Researcher: What is the target, and where does the binder sit on it?

Modeller: It is an AsnC family transcriptional regulator from a Lentisphaeria bacterium, possibly just one domain. The site is a sheet of strands and the loops beside it. Every structure and effect on binding here is computed, judged from a predicted interface rather than measured.

Researcher: The target's sequence is MVNAFILINIEGKDVREIATRLLEVEGVTEVYPIAGEYDILAVVRVADNPTLANIIVDEIIHKPGVRHTKTLFALDSYAKVDLEEVYRL

The starting binder, a 67-residue minibinder where all substitutions go, is SEILVKKLSEDMKLILDISEDEDGNIYATPALIFRDIDGNEKRVAMRMEVTEEEAEELREQADAAPS

The predicted pose of the binder on its target:
């Protein structure tokens, strides 16, 4: 089981609408509109790292209004902390 | 015992807590402390069971990266 904090920047002002859509993504368990550099914090819990990567690339970054994500990998069974950034192309 | 892993901004930081329960199980709990859109401070944590060796590695990594 992989747990991650995903920081999300959006385009425009529809923070709550985009947050609602993010909650519909399988594996996204919590979503918080936040203040500061990023607009949304998403908590993701999935089976493994390949599944997490597919969700970020295929499900999250391609949602309308999502511009940039930064992943803070929470610890898993092999106890690593890792940081990954994904930009919308 | 909480260890500051990374200060992401004035309003956001990642911390790591490493603790042991009564049975000797060791847990690492990364937590994100942030400010929500209403200005309230929030904490979201993800507790994970780790081995003693893994806990030592995490402590060493956290101490080696001060900011």
């Amino acid at each position: 089981m992989v747990n991650a904090f995903i920081l999300i920047n959006i385009e425009g002002k529809d923070v709550r609408e985009i947050a609602t859509r993010l909650l519909e993504v399988e594996g996204v368990t919590e979503v918080y509109p936040i203040a500061g550099e990023y607009d949304i914090l998403a908590v993701v819990r999935v089976a493994d790292n390949p599944t997490l990567a597919n969700i970020i690339v295929d499900e999250i970054i391609h949602k309308p209004g999502v511009r940039h994500t930064k992943t803070l990998f929470a610890l898993d069974s092999y106890a690593k902390v890792d940081l990954e950034e994904v930009y919308r192309l | 015992s909480e260890i500051l892993v990374k200060k992401l901004s004035e309003d956001m930081k990642l911390i790591l807590d490493i603790s042991e329960d009564e049975d000797g199980n060791i847990y690492a709990t990364p937590a994100l402390i942030f400010r929500d859109i209403d200005g309230n401070e929030k904490r979201v944590a993800m507790r994970m069971e780790v081995t003693e060796e893994e806990a030592e590695e995490l402590r060493e990594q956290a101490d080696a990266a001060p900011s």

Take p.Ala45Leu+p.Glu54Leu. Ala45 grazes target Arg45, and Glu54, in the binder's helix, rests on target Ala79. How do you rate this variant?

Modeller: Very harmful to predicted binding. No reliable pose emerges, and either leucine could be responsible.

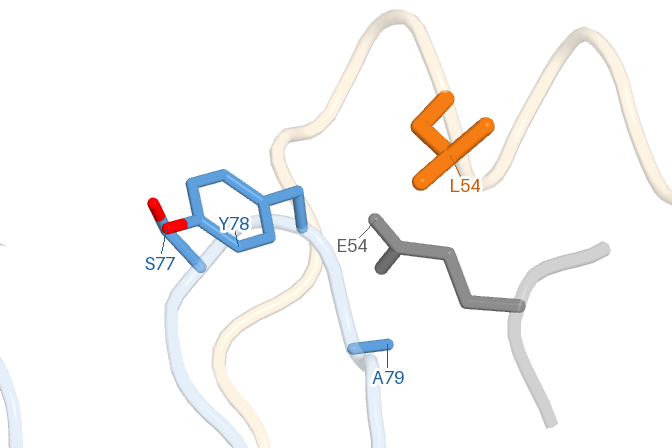
The p.Glu54Leu site by target Ser77, Tyr78 and Ala79, laid onto the earlier pose, with the old side chain gray, the new orange and target residues blue. Here and below, any dashes link polar atoms that lie close in one sampled model; some don't hold up in repeat predictions, and the text doesn't count them.

Researcher: Leu32, in the binder's third strand, lies against target Phe5, Leu41 and Leu72, while Asp36 skims target Pro33 to Ala35. How would p.Leu32His+p.Asp36Met change engagement?

Modeller: It sharply weakens modelled engagement, leaving no dependable pose. Polar histidine probably suits that oily patch poorly, though the methionine may contribute.

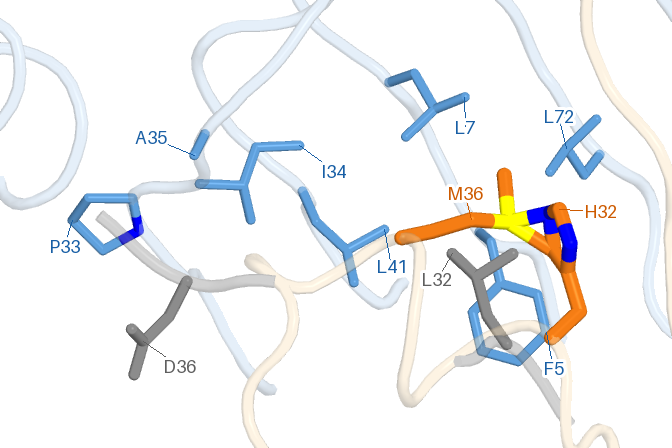
p.Leu32His+p.Asp36Met laid onto the earlier pose, near target Phe5, Ile34, Leu41 and Leu72.

Researcher: Leu8, in the first strand, touches target Leu72. True or false: p.Leu8Tyr strengthens binding.

Modeller: False; predicted binding is essentially unchanged, so leucine stays. Tyrosine meets the same target leucine, and its ring apparently adds nothing useful.

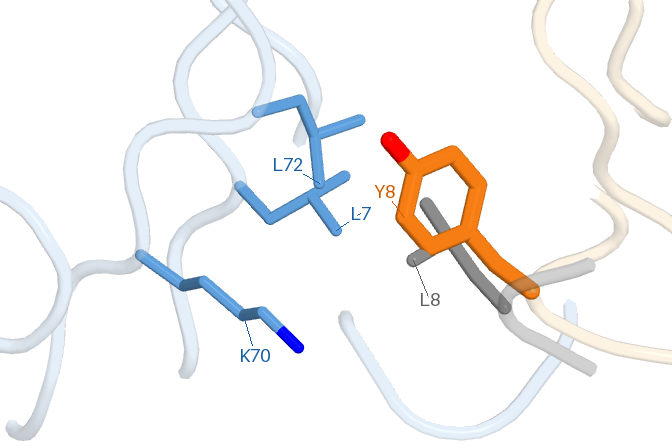
p.Leu8Tyr beside target Leu7, Lys70 and Leu72.

Researcher: Met46, in the fourth strand, covers target Asn3, Ala4, Phe5 and Val43, and Glu54 meets target Ala79. If we make p.Met46Leu+p.Glu54Gln, do we lose affinity?

Modeller: Yes, predicted affinity falls. Leu46 trades target Ala4 and Val43 for Phe73, and Gln54 only brushes the target. The pose shifts: binder Ala45 gains a backbone hydrogen bond to target Arg45, but binder Arg47 nears that same positive charge, and binder Leu14 leaves target Phe5. Repulsion and lost packing may outweigh the new bond.

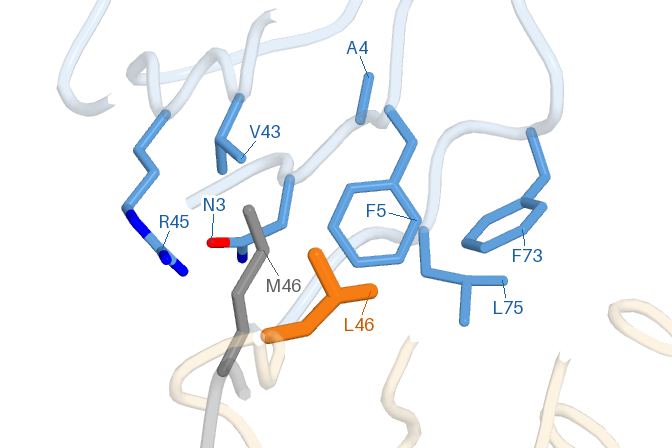
p.Met46Leu among target Asn3, Phe5, Val43 and Phe73.

Researcher: Ala45 grazes target Arg45, and Leu58, in the helix, leans on target Leu75 and Ala79. Rate p.Ala45Gln+p.Leu58Glu.

Modeller: Most likely very harmful, with no credible pose predicted. A charge against nonpolar residues is a plausible cause. However, both variants that enlarge Ala45 fare badly, so that position is also suspect.

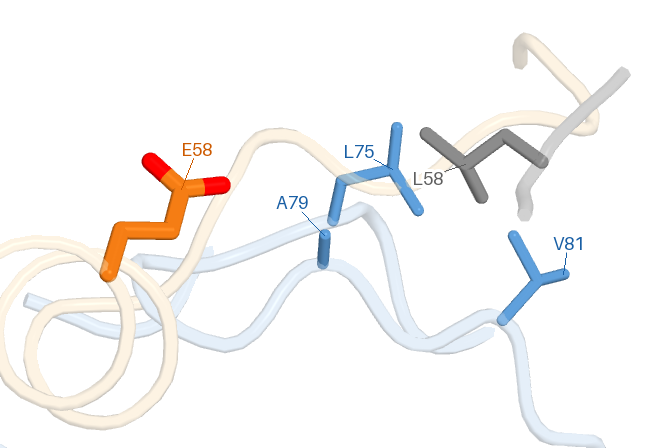
p.Leu58Glu laid onto the earlier pose, by target Leu75, Ala79 and Val81.

Researcher: Leu8 touches target Leu72, and Val50, in a loop, has no steady partner. What would p.Leu8Met+p.Val50Leu do to engagement?

Modeller: It weakens predicted engagement. Met8 keeps target Leu72 and adds Lys70, and Leu50 finds no lasting contact. Binder Met48 loses target Leu75, which may be the cost, though I can't say which substitution causes it.

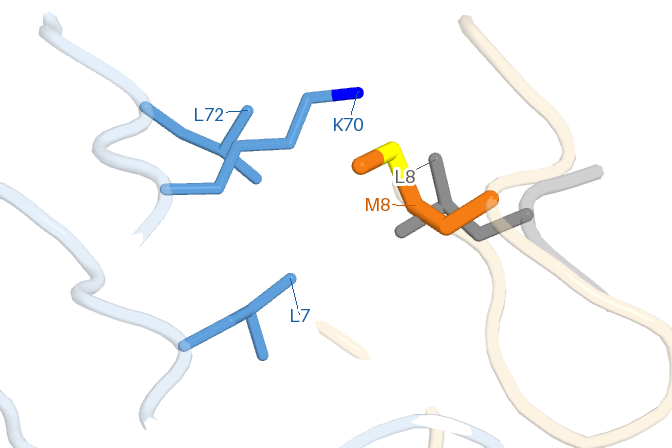
p.Leu8Met beside target Leu7, Lys70 and Leu72.

Researcher: Leu14, in the second strand, sits against target Phe5. True or false: p.Leu14Phe strengthens binding.

Modeller: True, predicted binding improves, and this becomes the best design so far. Phe14 meets target Phe73 instead, suggesting that a larger ring fits well against this aromatic neighbour. Elsewhere, binder Asp11 reaches target Gly36, and binder Asp38 forms a salt bridge with target Arg16.

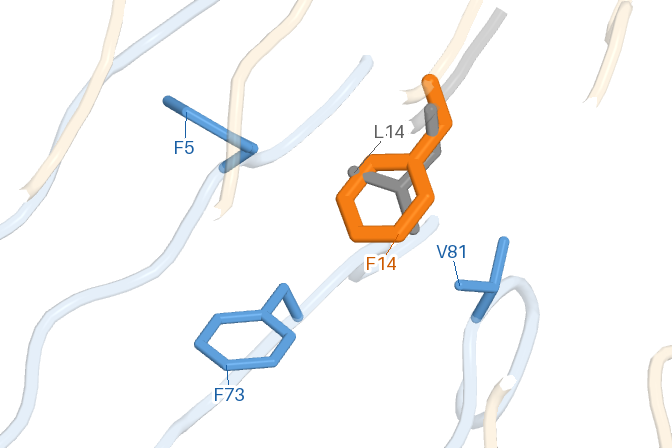
p.Leu14Phe with target Phe5, Phe73 and Val81.

Researcher: Ala31, in the third strand, only brushes target Phe5. Does p.Ala31Glu cost affinity?

Modeller: No, modelled affinity holds about level, and alanine stays. Glutamate is just as marginal a contact, so its charge probably stays clear of the interface.

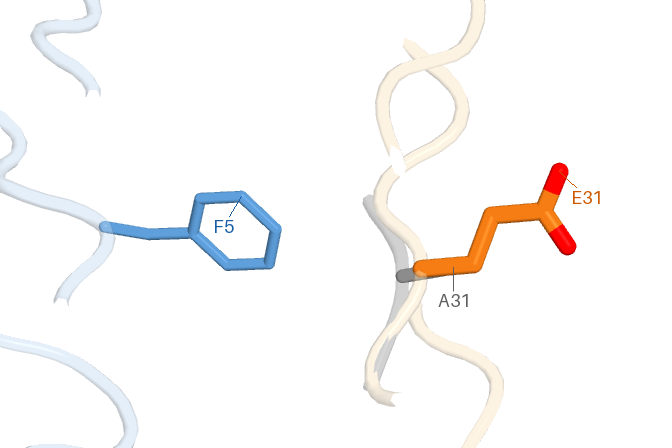
p.Ala31Glu near target Phe5.

Researcher: Val44, in the fourth strand, contacts target Phe5 and Tyr32, while Ala64, in the helix, has no steady partner. Your rating of p.Val44Phe+p.Ala64Gln?

Modeller: Harmful, by the prediction. Phe44 keeps both partners and adds target Glu30, Val43 and Val86, while Gln64 remains free. But the pose shifts, and binder Met46 loses target Ala4. The ring may be too bulky; touching more residues need not mean fitting better.

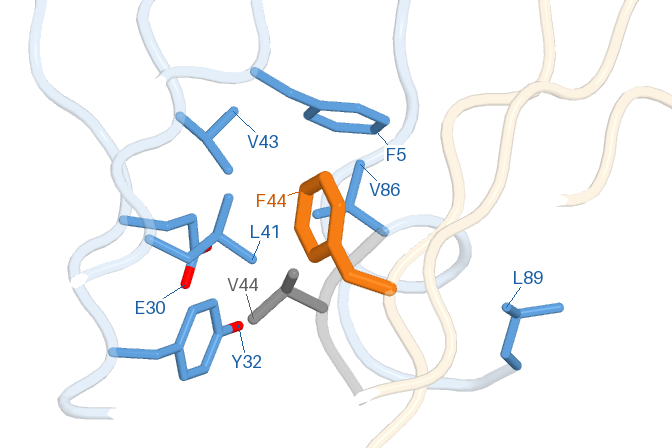
p.Val44Phe among target Phe5, Glu30, Tyr32, Val43 and Val86.

Researcher: Arg35, in the third strand, rests on target Ala35, and their backbones share a hydrogen bond. How would p.Arg35Met change engagement?

Modeller: Predicted engagement is about the same, so arginine stays. Methionine keeps both interactions, although binder Asp11 lets go of target Gly36. The backbone probably matters more here than the charge.

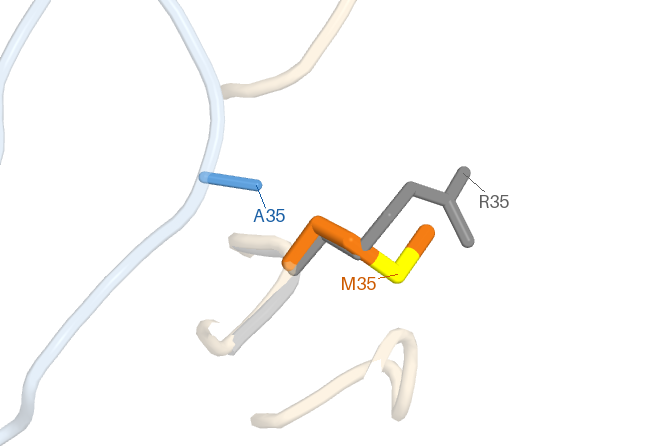
p.Arg35Met beside target Ala35.

Researcher: Met48, in the fourth strand, lies on target Leu75. True or false: p.Met48Ser strengthens binding.

Modeller: False; predicted binding gets much weaker, with no trustworthy pose. This substitution stands alone, so the position clearly matters in the model. Short, polar serine presumably cannot cover the leucine as methionine does.

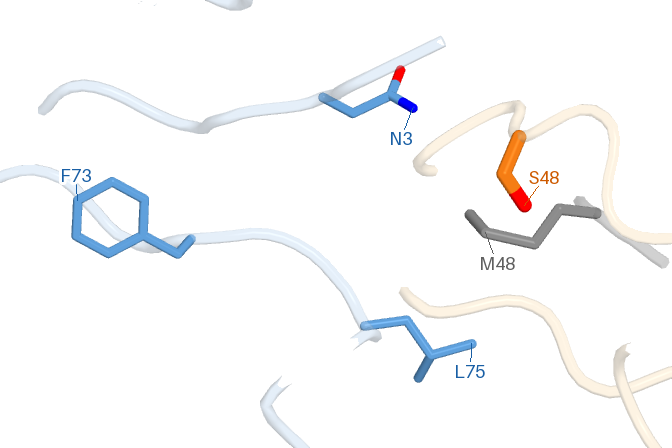
p.Met48Ser near target Asn3, Phe73 and Leu75.

Researcher: Phe34, in the third strand, nestles against target Tyr32, Ile34 and Leu41. Leu58 now touches target Phe73 and Leu75. Would p.Phe34Ile+p.Leu58Val lose affinity?

Modeller: Yes, expected affinity falls steeply, and no convincing pose remains. Both replacements are hydrophobic but smaller, and branch close to the backbone. Either could leave a gap, and valine also suits a helix less well.

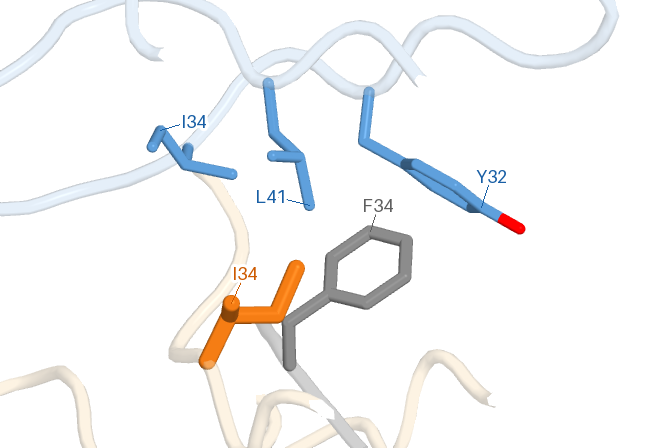
p.Phe34Ile with target Tyr32, Ile34 and Leu41.

Researcher: Val44 contacts target Phe5 and Tyr32, and Val50 now skims target Leu75. Rate p.Val44Trp+p.Val50Tyr.

Modeller: Strongly harmful, most likely, as the model finds no reliable pose. Crowding at binder position 44 would fit the phenylalanine result too. Yet both variants enlarging Val50 also do worse, so the blame is unsettled.

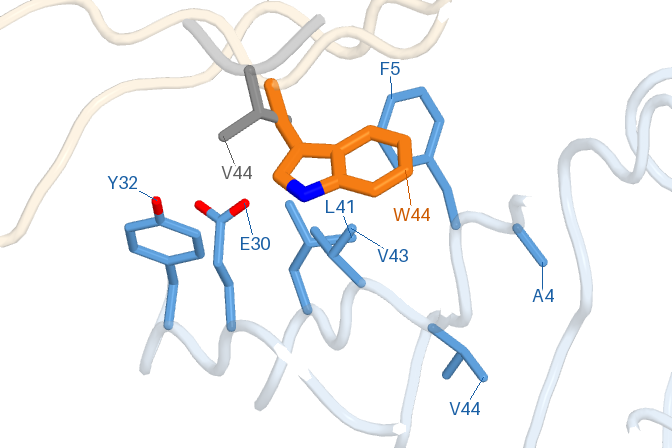
p.Val44Trp laid onto the earlier pose, among target Phe5, Glu30, Tyr32 and Val43.

Researcher: Met46 covers target Asn3, Ala4, Phe5 and Val43. How would p.Met46Ile affect engagement?

Modeller: It leaves computed engagement roughly unchanged, and methionine is retained. Isoleucine holds only target Asn3 and Phe5, which suggests the other contacts are dispensable.

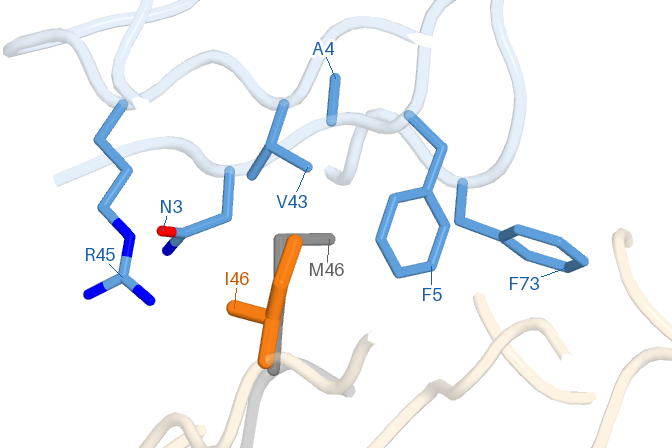
p.Met46Ile by target Asn3, Ala4, Phe5 and Val43.

Researcher: Val44 contacts target Phe5 and Tyr32, and Gln61, in the helix, grazes target Tyr78 and Ala79. True or false: p.Val44Thr+p.Gln61Met strengthens binding.

Modeller: True, modelled binding improves, and both substitutions join the best design so far. Thr44 stays on target Phe5 and hydrogen bonds to Glu30, while Met61 settles against target Leu83. The pose shifts, bringing binder Lys6 onto target Tyr87 and taking binder Asp11 off target Gly36. Threonine adds a hydroxyl at valine's size, and methionine offers a nonpolar surface; either or both could explain the gain.

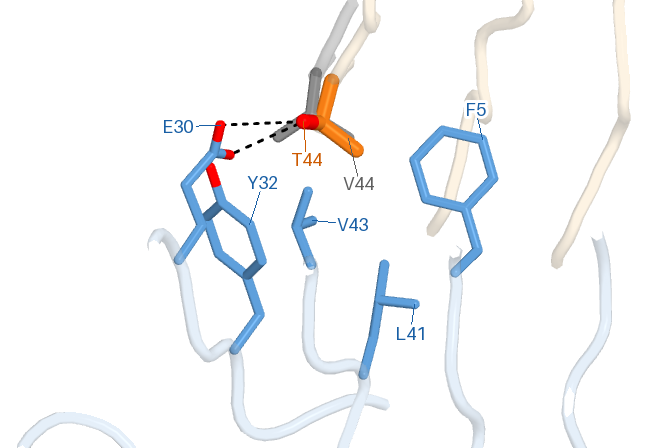
p.Val44Thr with target Phe5, Glu30 and Tyr32.

Researcher: Met46 still covers target Asn3, Ala4, Phe5 and Val43, and Glu54 now brushes target Ser77 and Tyr78. If we make p.Met46Phe+p.Glu54Gln, do we lose affinity?

Modeller: No, we gain predicted affinity, and both are carried forward. Phe46 gives up target Val43 but reaches Phe73 and Leu75. Gln54 rests on target Ser77 and hydrogen bonds to the backbone of Asp76, Ser77 and Ala79. Binder Ile37 also gains target Val15, and binder Met48 gains target Asp76. The ring seems to bridge nonpolar patches, and an amide can donate hydrogen bonds that glutamate cannot. Gln54 also appears in the weaker variant with Leu46, so any benefit probably depends on its surroundings.

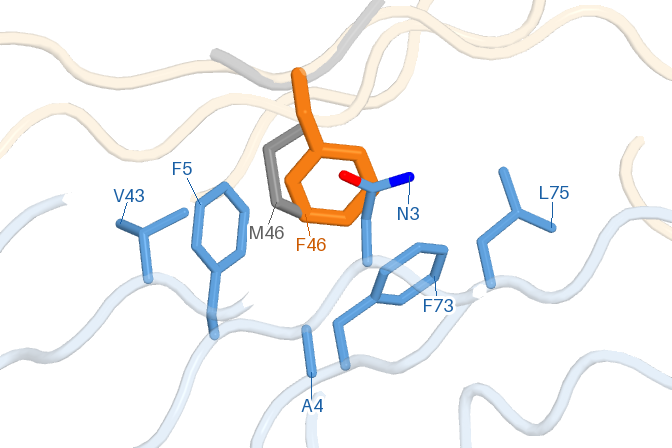
p.Met46Phe among target Asn3, Ala4, Phe5, Phe73 and Leu75.

Researcher: Lys6, in the first strand, lies against target Tyr87. How do you rate p.Lys6Arg?

Modeller: Neutral for predicted binding, most likely, so lysine stays. Arginine rests on target Val86 instead, apparently swapping one contact for a comparable one.

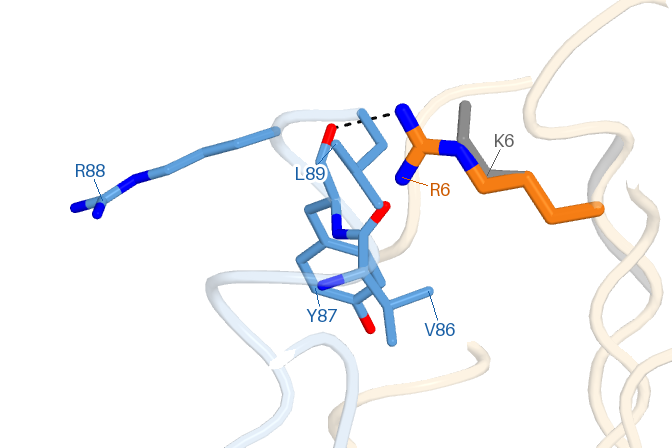
p.Lys6Arg near target Val86 and Tyr87.

Researcher: Which design is best overall?

Modeller: The one carrying p.Leu14Phe+p.Val44Thr+p.Met46Phe+p.Glu54Gln+p.Gln61Met. It is predicted to bind far better than the start, with a confidently modelled interface. Its sequence is SEILVKKLSEDMKFILDISEDEDGNIYATPALIFRDIDGNEKRTAFRMEVTEEQAEELREMADAAPS

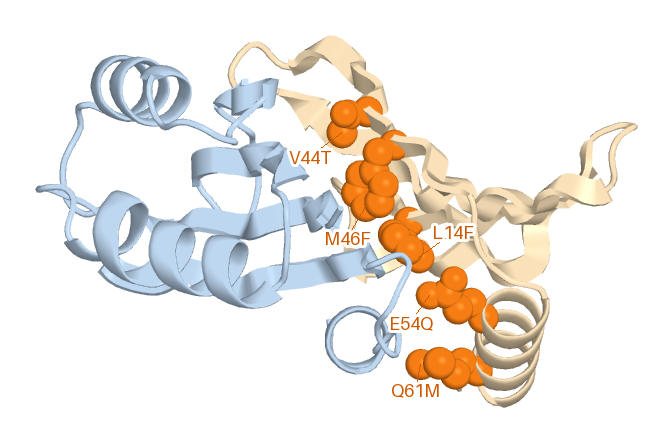
The whole final complex, target pale blue and binder pale orange, with side chains that differ from the start as orange spheres.

Researcher: What does this target want from a binder?

Modeller: The predictions favor broad hydrophobic cover of its sheet. Binder Leu32 and Phe34 lie over target Phe5, Tyr32 and Leu41, and rings at binder positions 14 and 46 meet target Phe73. A long nonpolar side chain at binder position 48 covers target Leu75, while binder Leu58 and Met61 hold the target's Val81 to Leu83 stretch. Phe14 and Met48 have the clearest support, since those positions are changed singly with clear effects.

Around that core, they favor polar groups with partners: a compact threonine at binder position 44 for target Glu30, glutamine at 54 for the target's loop backbone, and Asp38 for target Arg16. Binder Arg35 and Ile37 supply backbone hydrogen bonds to target Ala35 and Pro33.

They disfavor a small polar residue at binder position 48. Less certainly, because these changes come in pairs, avoid polar or smaller residues at 32, 34 and 58, big rings at 44, and enlarging 45 or 50.